# Fitting a nanobody to a Pirellulaceae cupin domain

The site on this cupin domain protein from Pirellulaceae mixes hydrophobic strand residues with lysines, an arginine, a glutamate and polar loops. A binder has to cover the greasy parts without leaving the neighboring charges buried and unpaired.

Target sequence: MSTLAQPGTAIDVGPLGAAFAEASPGILLKTDAMKVRRLIISKGKEIPEHKATGEITVHCIEGNVLFHCLGNSIELTAGKLLYLPAGELHAVTARENSTLLVTMLSAN

Starting nanobody: QVQLVESGGGLVQVGGSLRLSCVVSGSVSEFNTMGWYRQAPGKRREMVADINFEDDADYAGSVKGRFTISRDNAKKTSYLQMNNVKPEDTGVYYCRLRFKRSYWGQGTQVTVSS

Co-folded model of the target and the binder:
Amino acid sequence: MSTLAQPGTAIDVGPLGAAFAEASPGILLKTDAMKVRRLIISKGKEIPEHKATGEITVHCIEGNVLFHCLGNSIELTAGKLLYLPAGELHAVTARENSTLLVTMLSAN
Amino acid sequence: QVQLVESGGGLVQVGGSLRLSCVVSGSVSEFNTMGWYRQAPGKRREMVADINFEDDADYAGSVKGRFTISRDNAKKTSYLQMNNVKPEDTGVYYCRLRFKRSYWGQGTQVTVSS
């Protein structure tokens, strides 16, 4: 389910907490220049290795993930933000129920 | 357990349009990449388009600008919109879903006639 936010309207992206199991992931906003998406990853699940066509930031809102990139594994917990250039391979392993806010810039 | 069923294939005139659908059944991670491949007689299977879980699409050069891949995660379905079809687009079109391994449909025939 995809419901795009209107300009000037606040989007609640805080921790889901008890609502985690019933929350729907999706694109929160999309413009020609950028896309913001909420990823909801249950404990023990993984996102296999892939790359984005544009630059991304990954902001951990709640939980604990291992972010695999650049030959390393980086722990992201609530409040942490990570940047990757376009085309960098990455994978994610959720050590706890986790919510990530991902912003992607469009490629030229 | 995971099954992919293609539909929408058939006969289409040169310059015409056709839309293929692939419905996924069974339990599979949403963090997948869906794609379409094709195979003409006597040739190897080739990638046509894919689209990852972030809606980033990639296309073979031969179809860029004519075909559009999309996905509907609520319906567990991918679509291939084929516009301005050419004789070289004739072949069996296979749906692919990739998450750690690949799952393939049985294929749907597309035949472009002049």

All structures and binding effects described here came from computation rather than experiment. Numbering is sequential along each chain and follows no antibody scheme. Each round mutated the working design, the best nanobody up to that point, and was compared with it.

## Round 1: F31->L and D56->L

F31->L in CDR1 with D56->L in CDR2 was predicted to bind more weakly. F31 had rested on target I41 and I47, while D56 had formed a salt bridge with target K35 and touched T53 and M104. The variant could not be placed reliably, and either the lost ring or the lost charge may have been responsible.

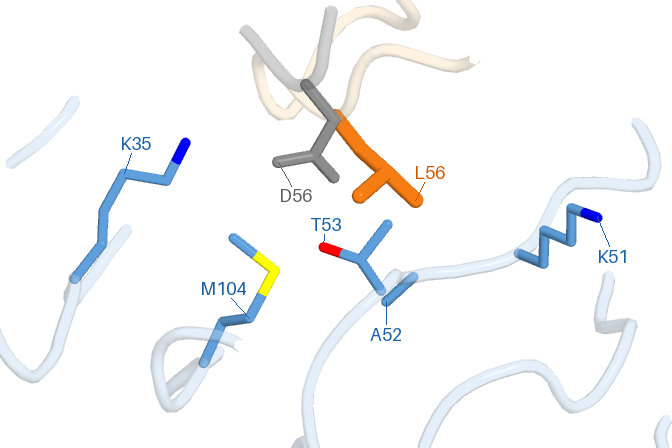
D56->L near target K35, T53 and M104, with the old side chain gray, the new one orange and target residues blue. Each close-up shows one of several predicted models, with close polar atoms joined by dashes; the description keeps to bonds found in a majority of the models.

## Round 2: K100->L

The calculation disfavored K100->L in CDR3. The lysine had lain against target E46 and formed a salt bridge with it. No dependable pose emerged, but a purely hydrocarbon side chain was plausibly a poor neighbor for that carboxylate.

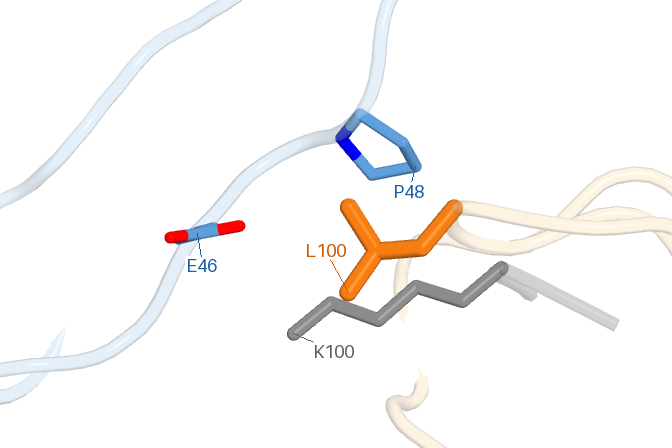
K100->L beside target E46 and P48.

## Round 3: F31->L and K100->R

With F31->L and K100->R, the nanobody was expected to be a weaker binder. Its placement was uncertain. Arginine kept the charge that had paired with target E46, so suspicion fell on removing the ring from target I41 and I47, although neither mutation was tested alone.

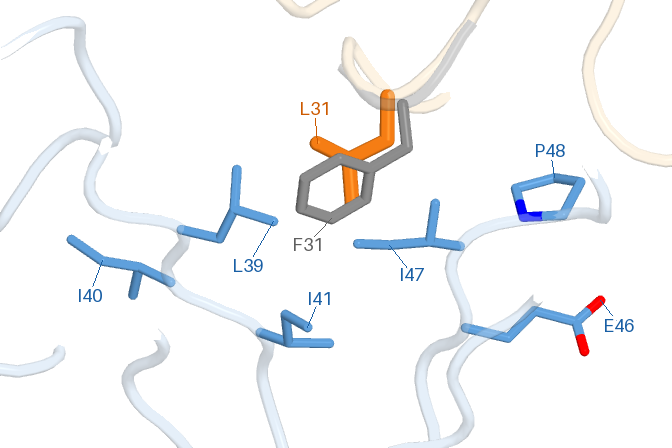
F31->L near target I41 and I47.

## Round 4: E30->Y and F31->Y

E30->Y and F31->Y, both in CDR1, were predicted to bind more tightly and gave the new working design. E30 had only grazed target P25 and I40, whereas Y30 lay against P25 and G26. Y31 kept target I41 and I47, added P25 and L39, and hydrogen-bonded to the I40 backbone. Tyrosine seemed to suit a hydrophobic surface with an exposed backbone edge, though the credit belonged to the pair.

In CDR2, D58 gained a salt bridge with target K51, while F53 lost contact with target L39 and E54 lost its backbone hydrogen bond to target K35.

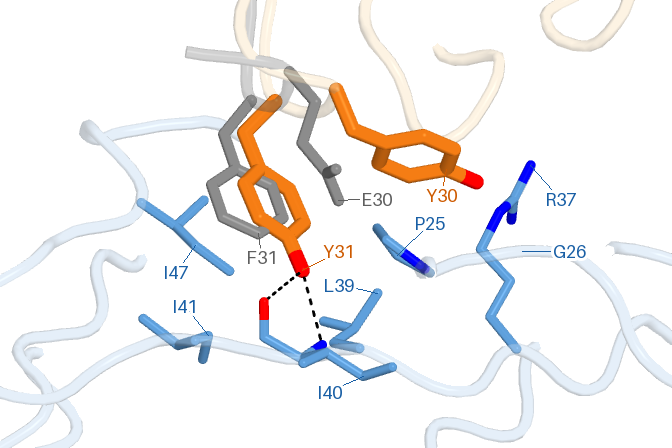
E30->Y and F31->Y against target P25, G26, L39, I40, I41 and I47.

## Round 5: F53->L and D58->E

The CDR2 mutations F53->L and D58->E were strongly disfavored by the calculation. F53 had contacted target I47 and H50, with a backbone hydrogen bond to R37, and D58 had paired with target K51. Both changes were conservative, yet no trustworthy pose remained, suggesting that ring shape, acid length or both mattered.

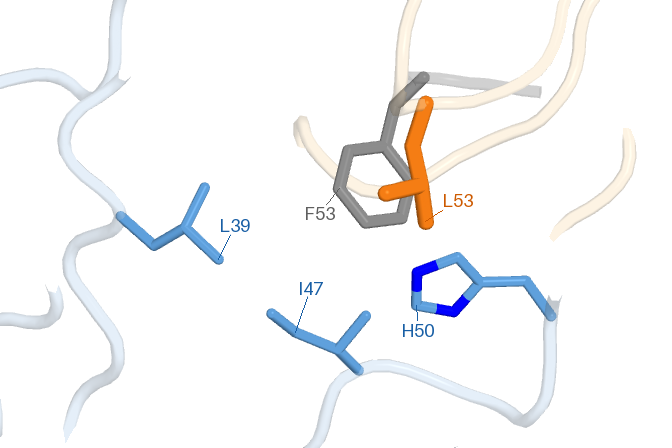
F53->L near target L39, I47 and H50.

## Round 6: K100->H

K100->H left predicted binding about the same and was not kept. Histidine gave up the salt bridge with target E46 but stayed against that residue and also reached P48. A polar ring apparently served as well as a full positive charge.

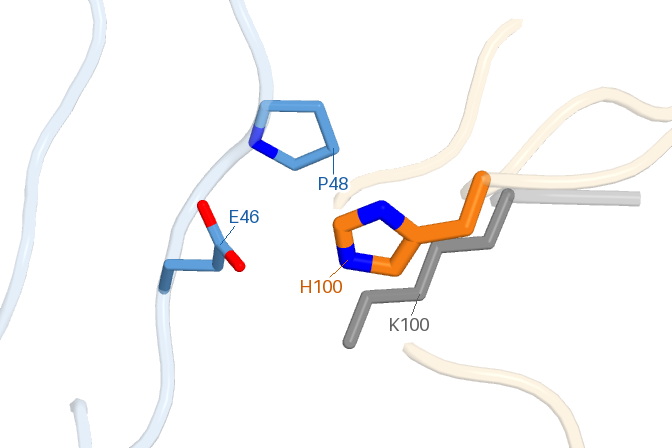
K100->H beside target E46 and P48.

## Round 7: Y30->H and E54->Y

The calculation saw little difference when Y30->H was combined with E54->Y, so the working design stood. H30 kept target P25 but lost G26. E54 had made only glancing contacts, while Y54 pressed against target H50, K51, A52, V102 and M104, hydrogen-bonded to H50 and H90, and made a backbone hydrogen bond to R37.

Binder F53 regained target L39 and binder D56 gained a hydrogen bond to T53, but the salt bridge from D58 to target K51 disappeared. Gains and losses may have canceled.

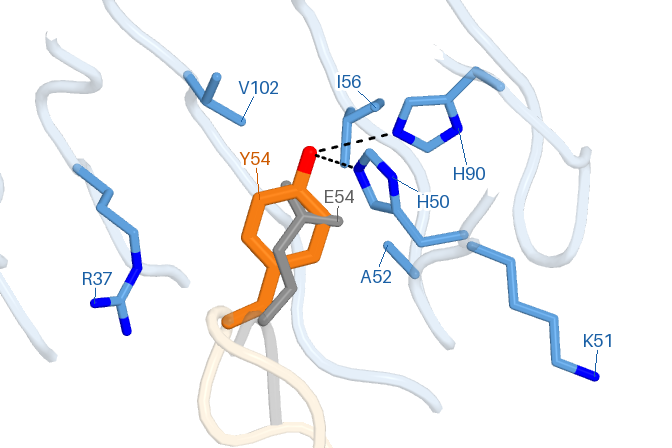
E54->Y among target R37, H50, A52, H90 and V102.

## Round 8: N52->E and D55->Y

A much weaker binder was expected from N52->E and D55->Y in CDR2. N52 had hydrogen-bonded to the backbone of target K51, and D55 had formed salt bridges with target K35 and R37. The variant had no reliable pose. Losing the amide, or leaving the basic residues without their acid, could each have been costly.

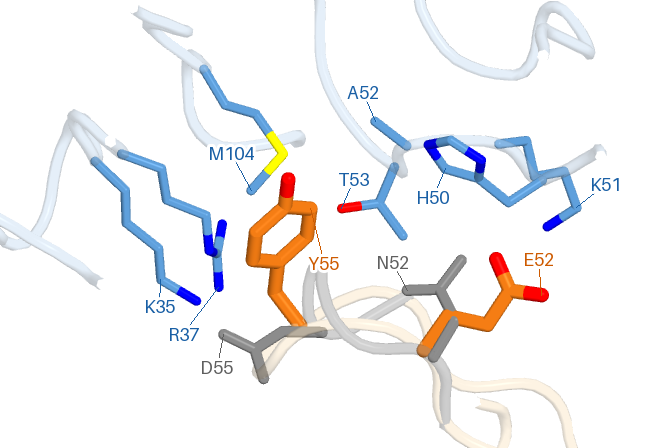
N52->E and D55->Y near target K35, R37 and K51, with the variant laid onto the earlier design's pose.

## Round 9: Y30->M and E54->K

Y30->M together with E54->K was predicted to bind more weakly. Methionine removed the ring that had covered target P25 and G26, and lysine brought positive charge to a position near target R37 and K51. Repulsion was a possible cause, but the modeled complex was too uncertain to show it.

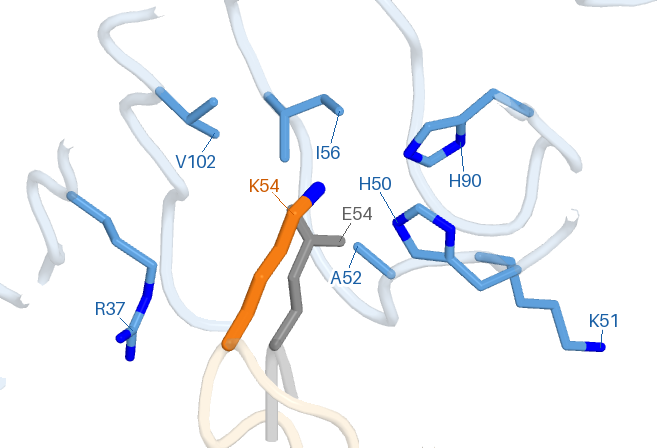
E54->K near target R37, H50 and K51.

## Round 10: Y31->W and F53->L

Predicted binding fell sharply with Y31->W and F53->L, and the nanobody could not be positioned with confidence. Tryptophan was bulkier and lacked the hydroxyl that had probably bonded to the target I40 backbone. Leucine again removed the ring beside target I47 and H50, so the cost could not be assigned to tryptophan alone.

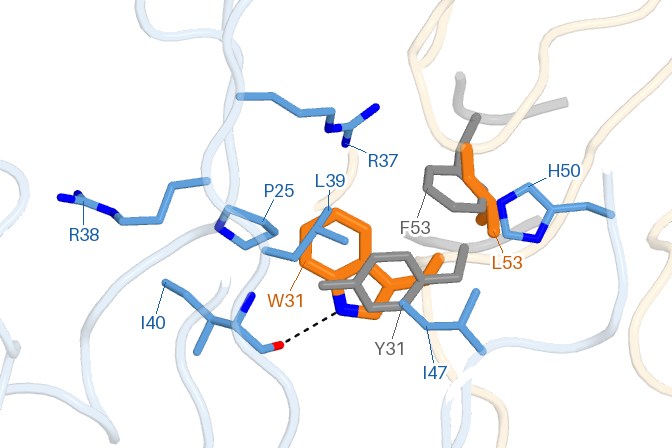
Y31->W and F53->L near target L39, I40, I47 and H50.

## Round 11: E54->L

The calculation favored E54->L, which was carried forward. Where glutamate had merely brushed the target, leucine settled against R37 and made a backbone hydrogen bond to it. Neighboring binder F53 also recovered target L39. A moderately sized, uncharged side chain probably seated the loop better than an acid that had found no salt bridge.

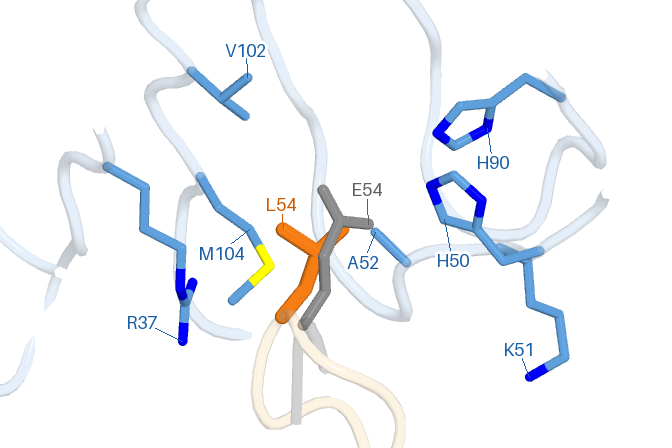
E54->L near target R37, H50 and A52.

## Round 12: D56->S and K100->H

Adding D56->S and K100->H was expected to make a stronger binder, and both joined the working design. By this stage D56 no longer paired with target K35. Serine kept the contacts with target A52 and T53 and the hydrogen bond to the T53 backbone, giving up M104 and the other bond to T53.

H100 again traded the salt bridge with target E46 for contact with P48, and binder Y30 gained contact with target G26. Because K100->H had been neutral earlier, shedding an unpaired charge at 56 was a plausible source of the gain, but serine was never tested alone.

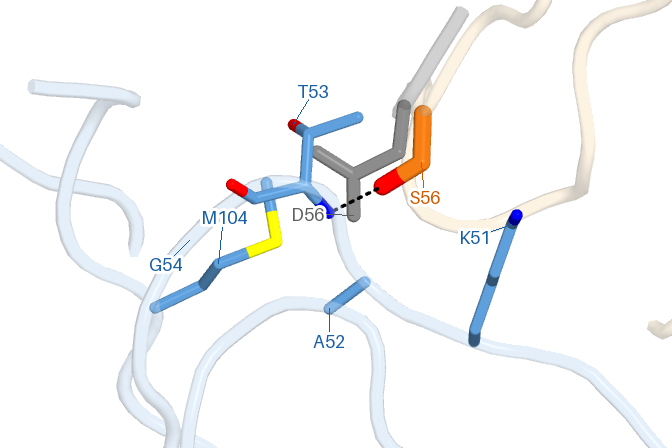
D56->S beside target A52, T53 and M104.

## Round 13: Y31->M and N52->Y

Y31->M with N52->Y was predicted to bind far more weakly. No credible pose was found. Methionine could not reproduce the tyrosine's hydrogen bond to target I40, and a large ring at 52 may not have fitted where asparagine had met the target K51 backbone.

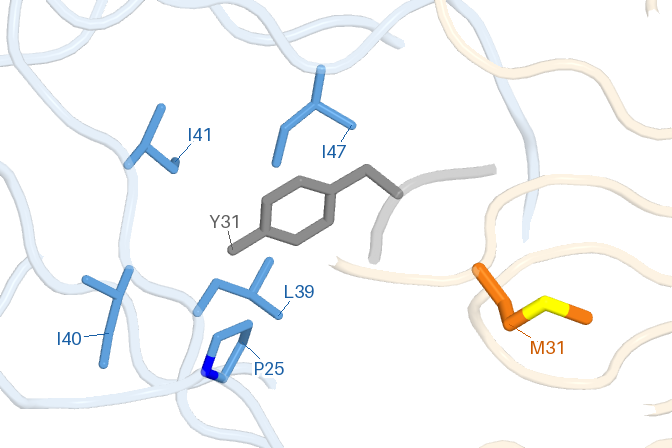
Y31->M near target P25, L39, I40 and I47, with the variant laid onto the earlier design's pose.

## Round 14: N52->S and L54->Y

The calculation strongly disfavored N52->S combined with L54->Y. The shorter serine lost the hydrogen bond to the target K51 backbone. Y54 gave up leucine's packing against target R37 but bonded to H50 and H90 and reached V102 and M104. These extra contacts did not rescue the pair, perhaps because N52 had been anchoring the loop.

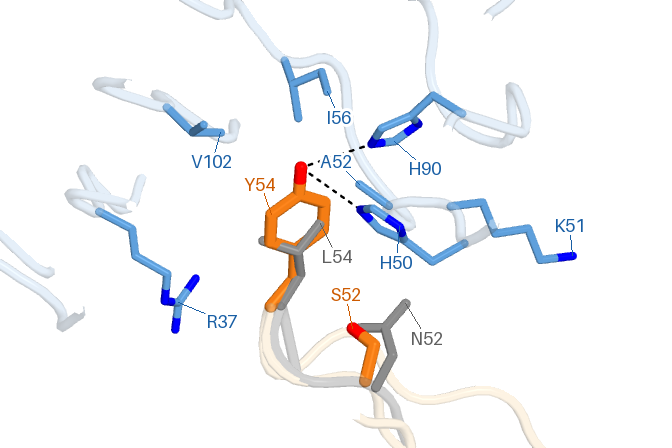
N52->S and L54->Y near target R37, H50, K51 and H90.

## Round 15: Y30->V and Y31->L

The nanobody carrying Y30->V and Y31->L was expected to be a much weaker binder. Its pose was unresolved. Both side chains remained hydrophobic, but they probably could not cover the stretch from target P25 to I47 as the rings had, and neither had a polar group to offer the I40 backbone.

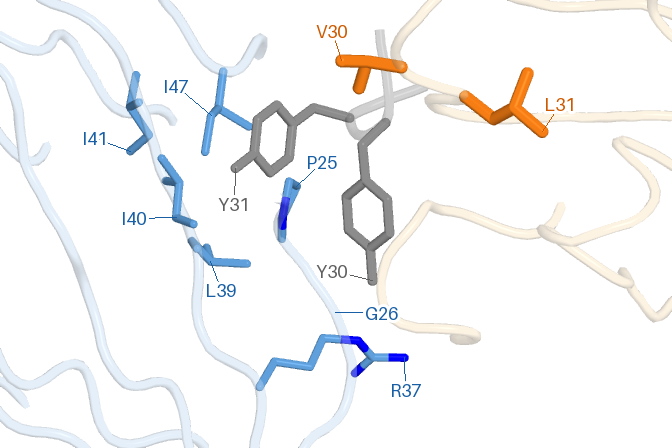
Y30->V and Y31->L near target P25, G26, I40 and I47, with the variant laid onto the earlier design's pose.

## Round 16: L54->E and S56->Y

For L54->E with S56->Y, the prediction was far weaker binding. E54 hydrogen-bonded to target H50 but lost R37 and A52. Y56 touched target K51, A52 and T53 without serine's bond to the T53 backbone. Binder F53 also lost target L39, and D58 its salt bridge with target K51, suggesting that CDR2 as a whole sat less well.

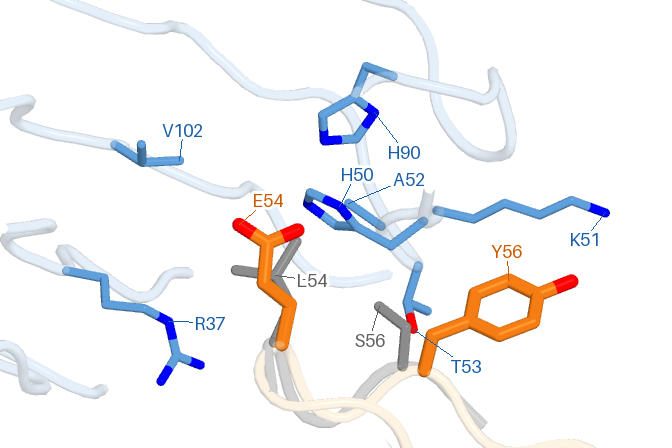
L54->E and S56->Y near target R37, H50, K51 and T53.

## Round 17: Y30->E and Y31->F

Y30->E and Y31->F, a return to the starting residues, were heavily disfavored by the calculation. E30 scarcely reached target P25, and F31 retained only I41 and I47, with no bond to I40. Binder L54 also stopped packing against target R37 and A52, which suggested that the tyrosines had helped position CDR2.

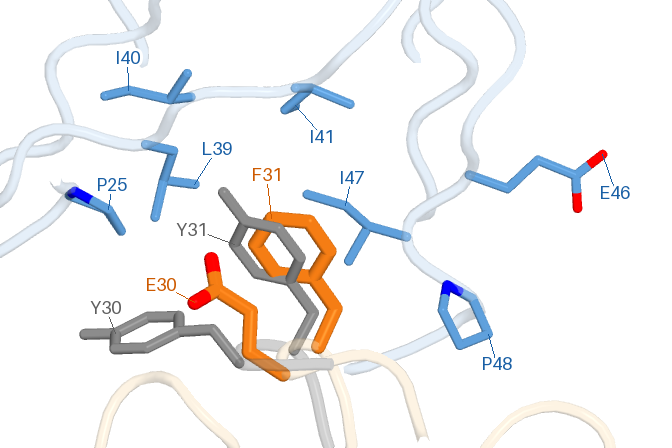
Y30->E and Y31->F near target P25, I40, I41 and I47.

## Round 18: Y30->G and N52->R

Y30->G and N52->R were predicted to weaken binding greatly, and the pose was again uncertain. Glycine left no side chain to cover target P25 and G26. Arginine replaced the amide that had bonded to the target K51 backbone with a long cation, which that lysine may have repelled.

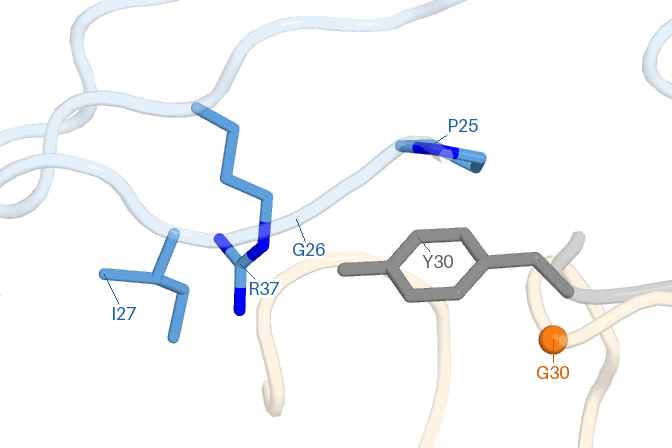
Y30->G near target P25 and G26, with the variant laid onto the earlier design's pose.

## The final design

The best design was the one from round 12, carrying E30->Y, F31->Y, E54->L, D56->S and K100->H. It was predicted to bind far more tightly than the starting nanobody, with moderate confidence in the modeled interface.

Final nanobody: QVQLVESGGGLVQVGGSLRLSCVVSGSVSYYNTMGWYRQAPGKRREMVADINFLDSADYAGSVKGRFTISRDNAKKTSYLQMNNVKPEDTGVYYCRLRFHRSYWGQGTQVTVSS

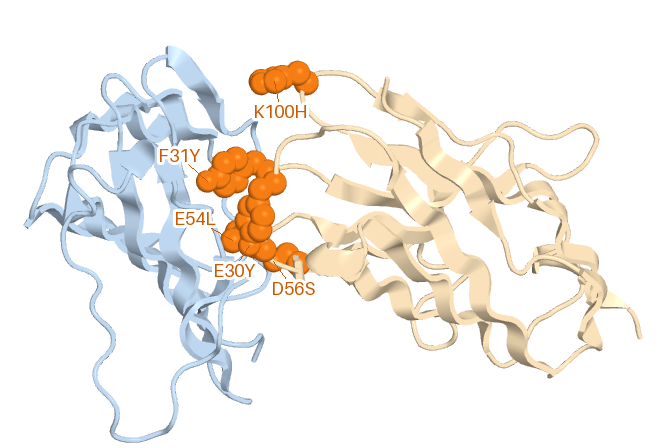
The final complex, with the target pale blue, the binder pale orange and side chains that differ from the start as orange spheres.

## What this target wants

In CDR1, the predictions favored tyrosines at 30 and 31, covering target P25, G26, L39, I41 and I47 and hydrogen-bonding to the I40 backbone. Every variant with an aliphatic residue at either position was disfavored.

In CDR2, they favored N52 at the target K51 backbone, an aromatic F53 against L39, I47 and H50, and an uncharged L54 against R37, H50 and A52. A small, polar S56 suited target T53. The acids worth keeping were those with partners: D55 with target K35 and R37, and D58 with K51. In CDR3, F99 rested on target P48 but was never varied, and position 100 accepted lysine or histidine beside target E46.

The calculations argued against replacing N52, F53 or D55, and against charge at 54, tyrosine at 56 or leucine at 100. Most of these warnings came from paired mutations, often without a reliable pose, so the evidence was firmest for the single changes at 54 and 100.